# Varying a nanobody against a transcriptional regulator

The target is a transcriptional regulator, or possibly one domain of it: MDDPKLNVWHLAILTAILNLGYMQGERQRIKVSRRKLMLLSHINTLPTYHKYFKQLQDLGYIKYMPSYHPGYRSEVELYQERLSHN

The starting binder is a nanobody of 119 residues: QLQLVESGGGLVQAGGSLRLSCTASGRPVVSGWFRQGPGKEREFVALIAWRNGRTYYADSVKGRFTISRDNAKNTLYLQMNSLKSEDTAVYYCAAIGLSTDGGRLAPYWGKGTRVTVSS

Modelled complex:
Amino acid sequence: MDDPKLNVWHLAILTAILNLGYMQGERQRIKVSRRKLMLLSHINTLPTYHKYFKQLQDLGYIKYMPSYHPGYRSEVELYQERLSHN
Amino acid sequence: QLQLVESGGGLVQAGGSLRLSCTASGRPVVSGWFRQGPGKEREFVALIAWRNGRTYYADSVKGRFTISRDNAKNTLYLQMNSLKSEDTAVYYCAAIGLSTDGGRLAPYWGKGTRVTVSS
């Protein structure tokens, strides 16, 4: 089993998601934006942010549901598909 | 449901030290500390990954605060040294762990413990 290891940038983004979930009263489907997540994670460069956000998705810690419409917010779930297959 | 209970808060003089504890009813994946000062929004303090012990700190506490965990006791610690009046806040334990059904991750929050740093 090649379980991925979380690094400091993964933790920073997870911290931001936790913070937004608390603010929204949401535990599972959390409204996000790139700007808010970068601000709360203290990741100040876009390439670094994109790399580690994508890694969290690829590792199965989060599921990202983008929105392309101004009246709708993108969402993240703290969700791991292979945890549901245990 | 993962239950989180904080303790160790209190009144301490500036420059002093205090250690907070957070006991979890089960093993988290990630856990950490947030705080909310008077009239302020909740802010991040520190986070630790339980598998490998990797840590992450807010800039405002680096070098003064140390997060750690005791796997045998399912307990998270925050050692706070060189305390300043701006560290006065309610400190909340937070964790990401498996839900009761075991199929999903979920965030969990404790009730908080008060820390007052007097000048």

The site is largely helical, with a nonpolar stretch formed by target V8, L11, A12, L14 and L18. Binder V30, L47 and Y56 meet target L11, while binder F34, I96 and W109 gather around target L18. The binder's long CDR3 loop also reaches target Y61 and E77 through Y79.

All structures and binding effects here are computed, and none is measured. Residues are numbered sequentially along each chain, without an antibody numbering scheme. Each variant is made from and compared with the reference, the best design so far.

1. For G102T, the model expects binding to rise. The glycine only grazes target L83, and the threonine only grazes target Q28. Threonine restricts a backbone more than glycine does, but such faint contacts do not explain the gain. G102T enters the reference.

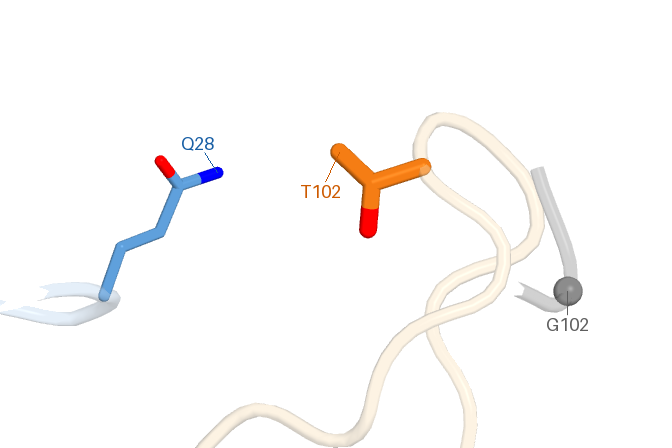
G102T near target Q28, with the old binder laid onto the new pose, the old residue in gray, the new in orange and the target in blue. In every panel, a dashed line is a polar contact in that particular model; the description keeps to bonds found in a majority of the models.

2. The predicted affinity of the R51E variant, set against the reference, comes out about even. Binder R51 lies against target D3 and forms a salt bridge with it, whereas glutamate merely brushes target Y61. The bridge appears to be worth little, as is common for ion pairs exposed to water. R51 stays.

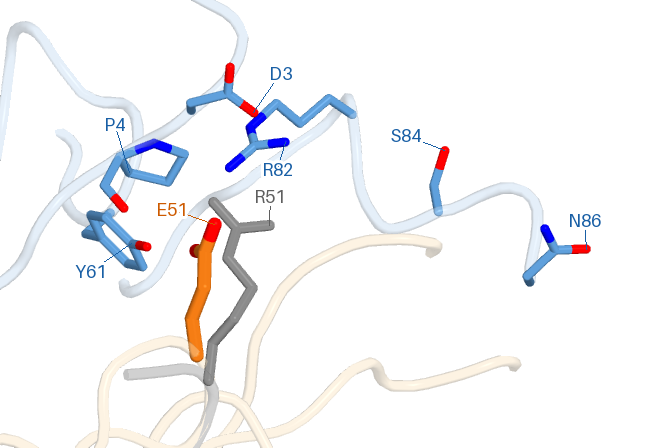
R51E with target D3, P4 and Y61 among the residues drawn.

3. With R54D, the modelled affinity of the binder for the target falls sharply. Arginine rests on target N7 and L11, while aspartate scarcely reaches these or L6, and binder A49 loses its contact with target L6. A likely cause is the cost of holding a short, negatively charged side chain beside nonpolar residues. The mutation is dropped.

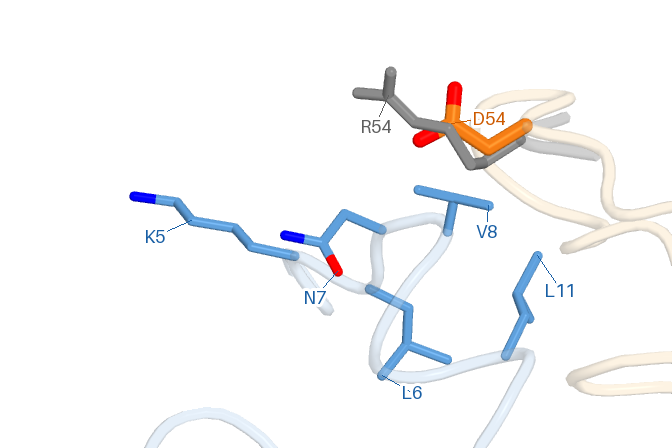
R54D beside target K5, L6, N7, V8 and L11.

4. Relative to the reference, the variant combining S31I and R54A is predicted to improve binding. Binder position 31 has no lasting target contact as either residue, and A54 only skims target L6, N7 and L11, giving up the arginine's packing. Elsewhere, binder P107 gains a backbone hydrogen bond to target R27, and binder W109 leaves target L18. Neither mutation can be credited alone, and both are carried forward.

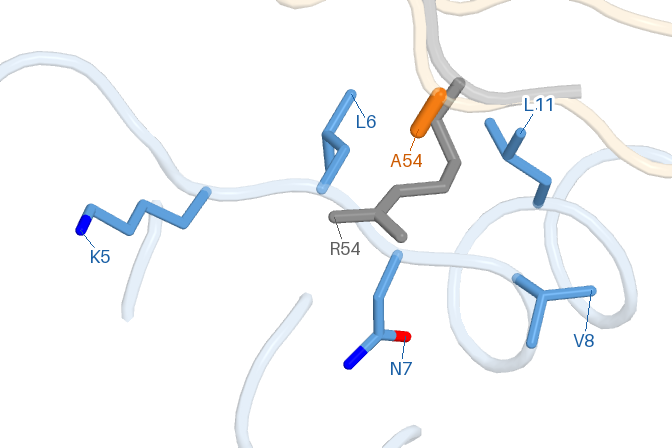
R54A beside target K5, L6, N7, V8 and L11.

5. Here L105Y with Y108Q greatly lowers computed binding. Binder L105 nestles among target Y61, L78, Y79 and Q80 and makes a backbone hydrogen bond to target Q28, whereas tyrosine meets only target L78 and L83. Y108Q removes a faint contact with target R27, and binder V30 and R104 lose their packing against target L11 and Y79, respectively. The ring may be too large for the leucine's niche, although the two mutations are not separated. Neither is kept.

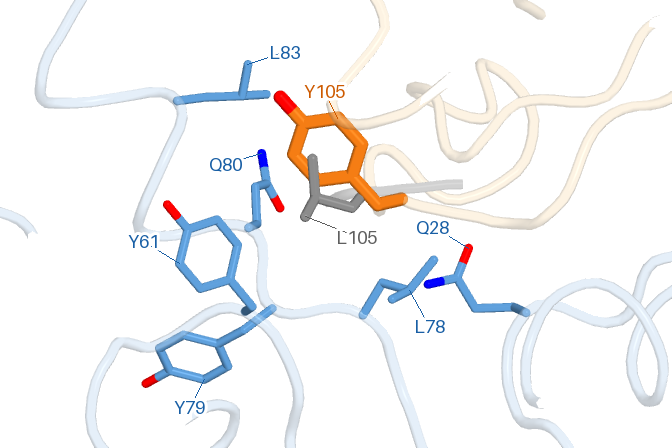
L105Y among target Q28, Y61, L78, Y79, Q80 and L83.

6. For T102M, the model expects binding to hold. The threonine's light touch on target Q28 disappears, and methionine finds no stable partner. Extra nonpolar length seems to offer nothing here, so T102 remains.

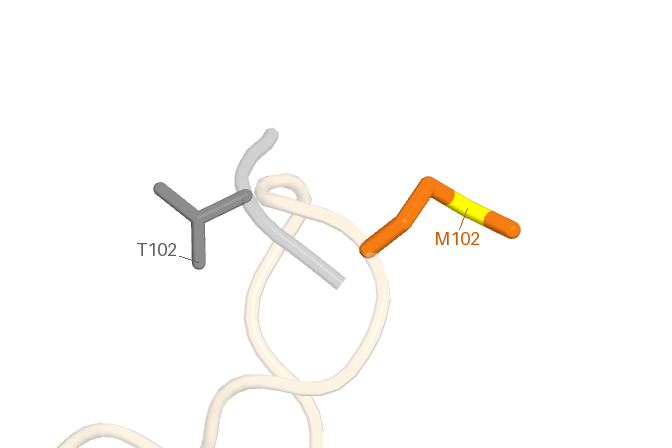
T102M, with the old binder laid onto the new pose and no target residue near enough to draw.

7. The predicted affinity of the variant carrying A49V and I96M comes out far behind the reference. Binder A49 normally touches target L6, and binder I96 fits against target L14, L18 and L78. The variant cannot be placed reliably on the target, so its contacts are unknown. Both replacements are nonpolar, which suggests a problem of size or shape at one or both positions. Both are discarded.

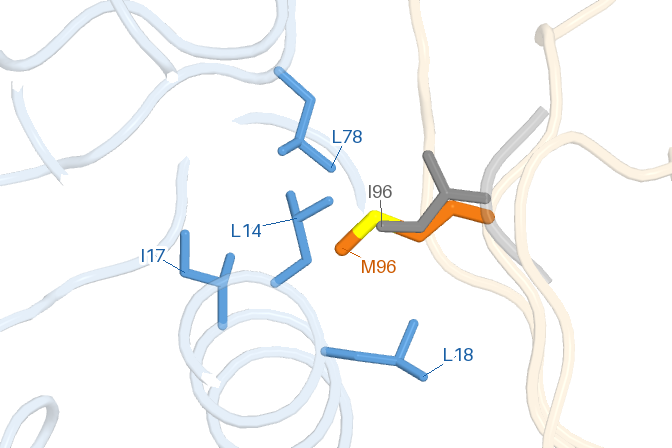
I96M with target L14, I17, L18 and L78.

8. With R51A, the computed affinity stays about where it was. Alanine gives up the arginine's contact with target D3, and binder F34 loses contact with target T15. Together with R51E, this implies that neither the length nor the charge of R51 matters much. The reference is unchanged.

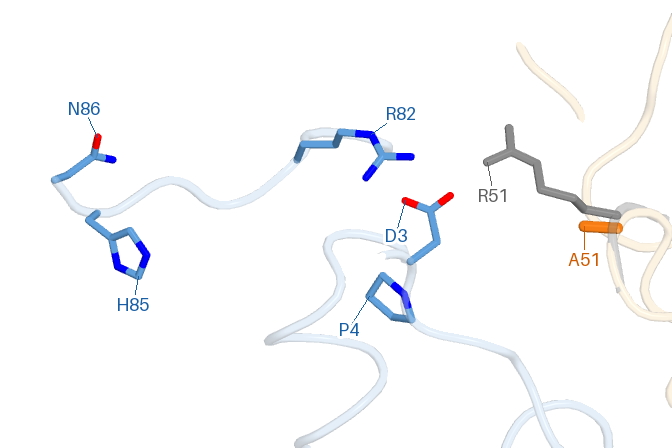
R51A with target D3, P4, R82, H85 and N86.

9. What the L47M variant is expected to do to binding is improve it. Leucine presses on target L11 alone, while methionine lightly touches target L11, T15 and L18. Its longer, flexible chain may follow this face of the helix better, though none of the new contacts is firm. L47M joins the reference.

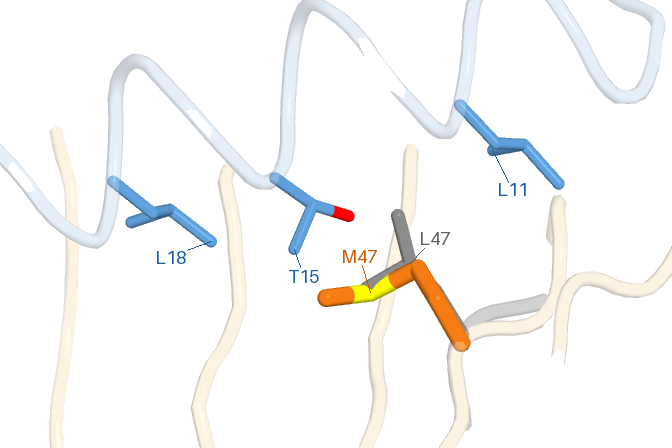
L47M alongside target L11, T15 and L18.

10. Here Y56T lowers predicted binding. The tyrosine covers target V8, L11, A12 and T15 and hydrogen-bonds to the backbone of target S41. Threonine retains only the contact with target L11, presumably because it is too short to span successive helical turns or carry its hydroxyl as far. Y56 is retained.

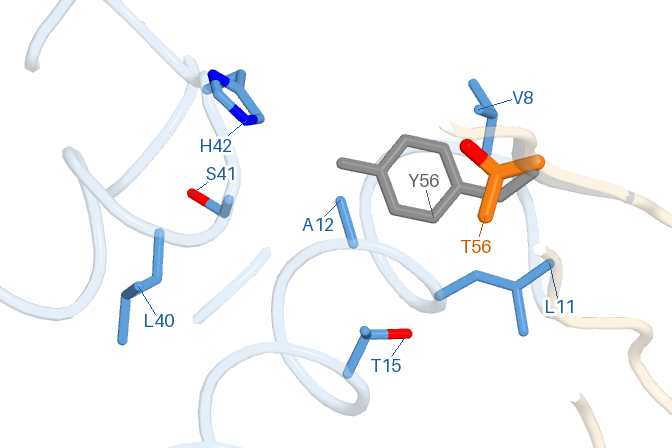
Y56T with target V8, L11, A12, T15 and S41 among the residues drawn.

11. For A49S with T102G, the model expects binding to hold. Serine keeps the alanine's contact with target L6, while glycine loses the slight one with target Q28. Binder G103 and L105 gain backbone-to-backbone hydrogen bonds with target Q80 and L78, but binder R104 and L105 stop packing against target Y79 and Y61, respectively. These changes may offset one another, and they suggest that the advantage of T102 depends on its context. Neither mutation is adopted.

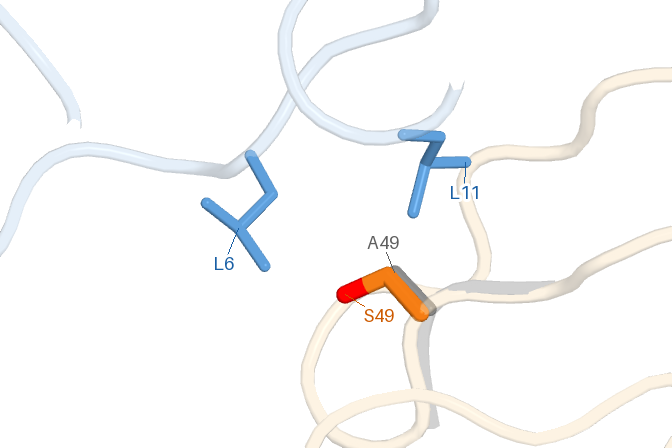
A49S near target L6 and L11.

12. The modelled affinity of the Y108E variant comes out level with the reference. Glutamate turns a marginal contact with target R27 into a salt bridge, and binder A94 comes to rest on target L18. The cost of stripping water from the charges may cancel their attraction. Y108 stays.

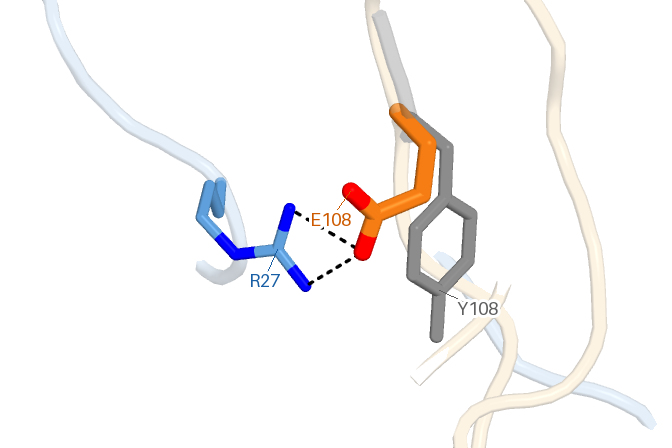
Y108E beside target R27.

13. With R27D in the binder, the expected affinity is essentially unchanged. Neither arginine nor aspartate keeps in contact with the target, which probably explains why the charge can be reversed. The mutation is not kept.

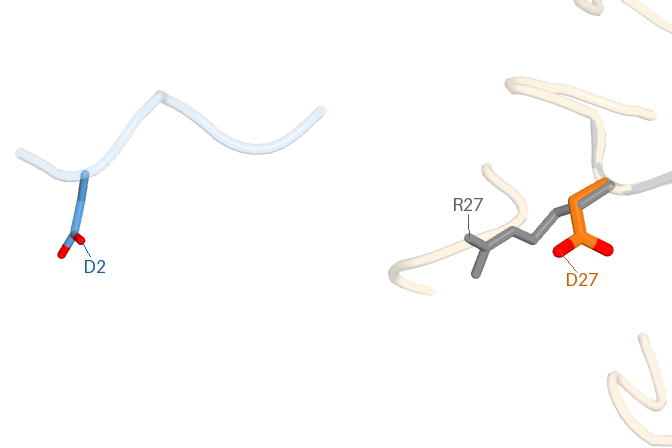
Binder R27D with target D2.

14. What the G103S variant does to computed binding is essentially nothing. Neither residue engages the target consistently, and the loop apparently has room for a small side chain. G103 remains.

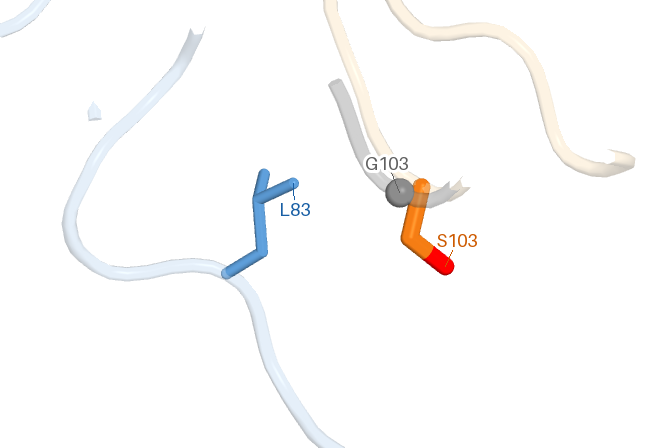
G103S with target L83.

15. Here R104H keeps predicted binding steady. Histidine still lies against target Y79 but lacks the arginine's salt bridge to target E77. This ion pair, too, seems dispensable, at least while the packing survives. The reference keeps R104.

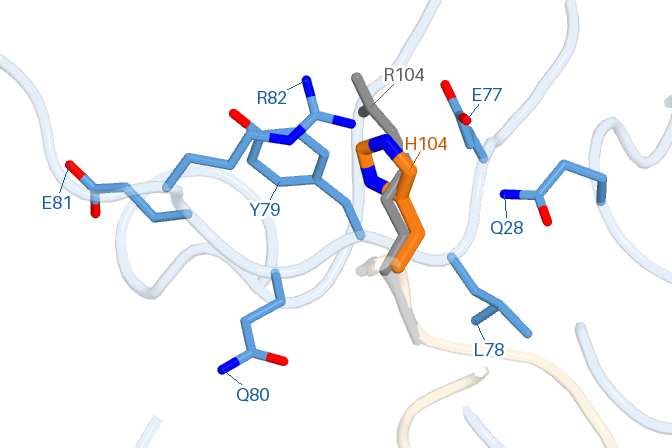
R104H with target Q28 and the stretch from E77 to R82.

16. For T102A, the model expects little change in binding. The slight contact with target Q28 is lost. As in variant 11, binder G103 and L105 form backbone hydrogen bonds with target Q80 and L78, while L105 leaves target Y61. The loop may have alternative seatings of similar quality. T102 stays.

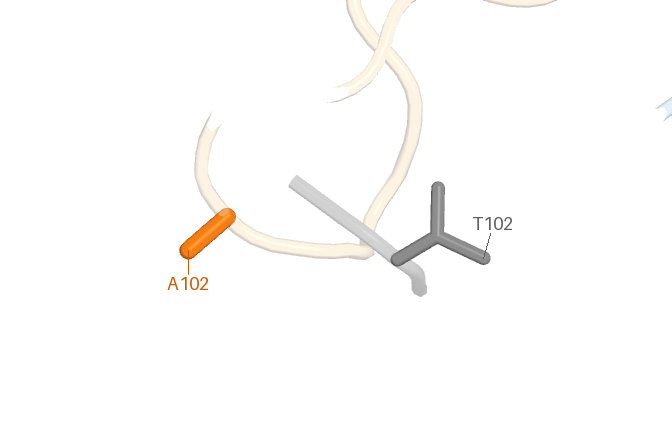
T102A, with the old binder laid onto the new pose and no target residue near enough to draw.

17. The predicted affinity of the P107I variant, set against the reference, comes out ahead. Isoleucine preserves the proline's packing against target R27 and L78 and its hydrogen bond to R27. It also reaches target L18 and pairs backbone to backbone with target R27. Binder A94 now meets target L18, and binder T102 both touches and hydrogen-bonds to target Q28. The gain plausibly comes from a larger nonpolar side chain and a backbone NH, which proline lacks. P107I is carried forward.

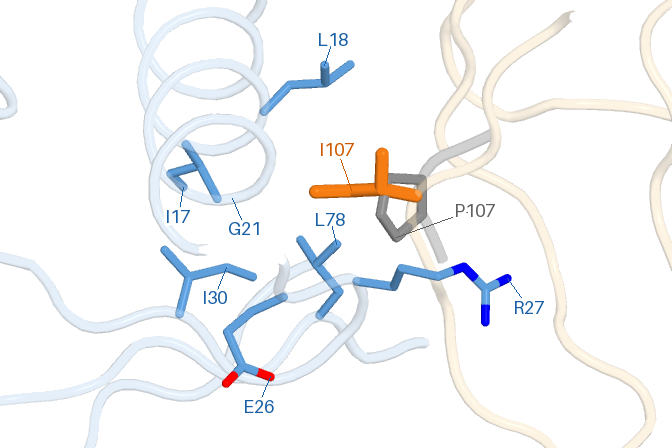
P107I among target I17, L18, G21, E26, R27, I30 and L78.

18. With A54Q, the modelled affinity stays about where it was. Glutamine settles against target N7, V8 and L11, where alanine makes only glancing contacts, yet the added packing brings no clear benefit. Tolerance of both residues supports the idea that R54D suffers from its negative charge more than from lost contact. A54 is retained.

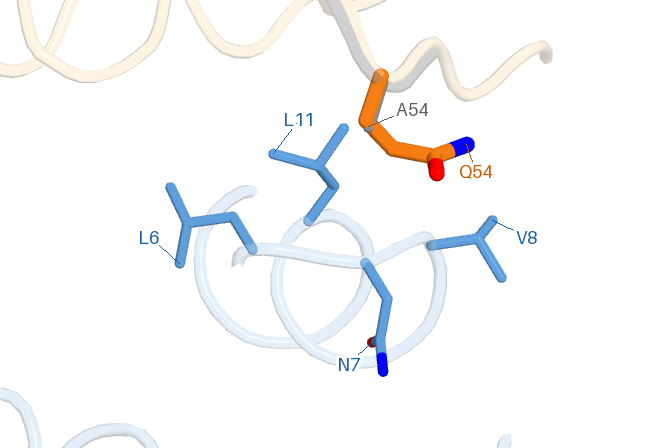
A54Q beside target L6, N7, V8 and L11.

19. Relative to the reference, the S99A variant does almost nothing to predicted binding. Both side chains just brush target Q28, and binder T102 loses its packing against that residue. The serine hydroxyl appears unimportant, and the mutation is not adopted.

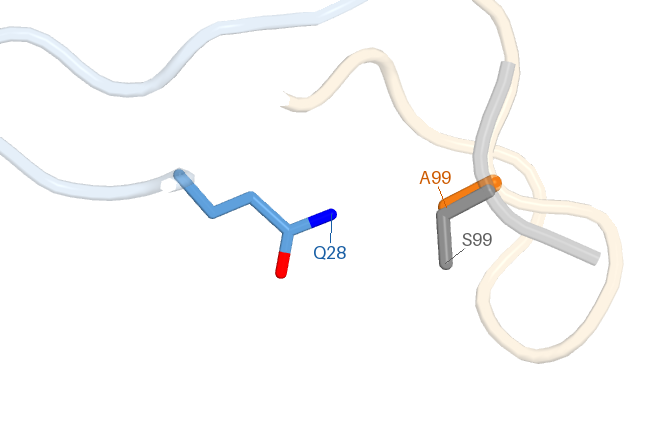
S99A near target Q28.

The best design is variant 17, which carries S31I, L47M, R54A, G102T and P107I. It is predicted to bind far better than the start, and its interface is modelled with confidence.

Its sequence is: QLQLVESGGGLVQAGGSLRLSCTASGRPVVIGWFRQGPGKEREFVAMIAWRNGATYYADSVKGRFTISRDNAKNTLYLQMNSLKSEDTAVYYCAAIGLSTDTGRLAIYWGKGTRVTVSS

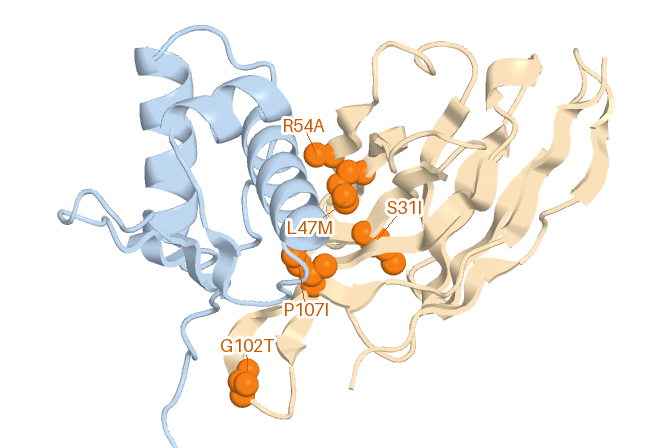
The final complex, with the target in pale blue, the binder in pale orange and the side chains that differ from the start as orange spheres.

For this target, the predictions favor well-fitted nonpolar side chains on the helix from V8 to L18 and on the patch around L78. Binder I96 and I107 each bridge target L18 and L78, and I107 also offers its backbone to target R27. Leucine suits binder position 105, between target Y61 and L78 through Q80. Along the helix, the preferred binder residues are a broad tyrosine at 56 and a flexible methionine at 47. Threonine at 102 is favored in one setting but replaceable in others, and salt bridges from binder positions 51, 104 and 108 make little computed difference.

The predictions argue against aspartate at binder position 54 and against shrinking Y56 to threonine. They also strongly disfavor L105Y with Y108Q and A49V with I96M, although the individual mutations are not isolated. The latter pair suggests that nonpolar character alone is insufficient, and that a side chain must also match the shape of the surface it covers.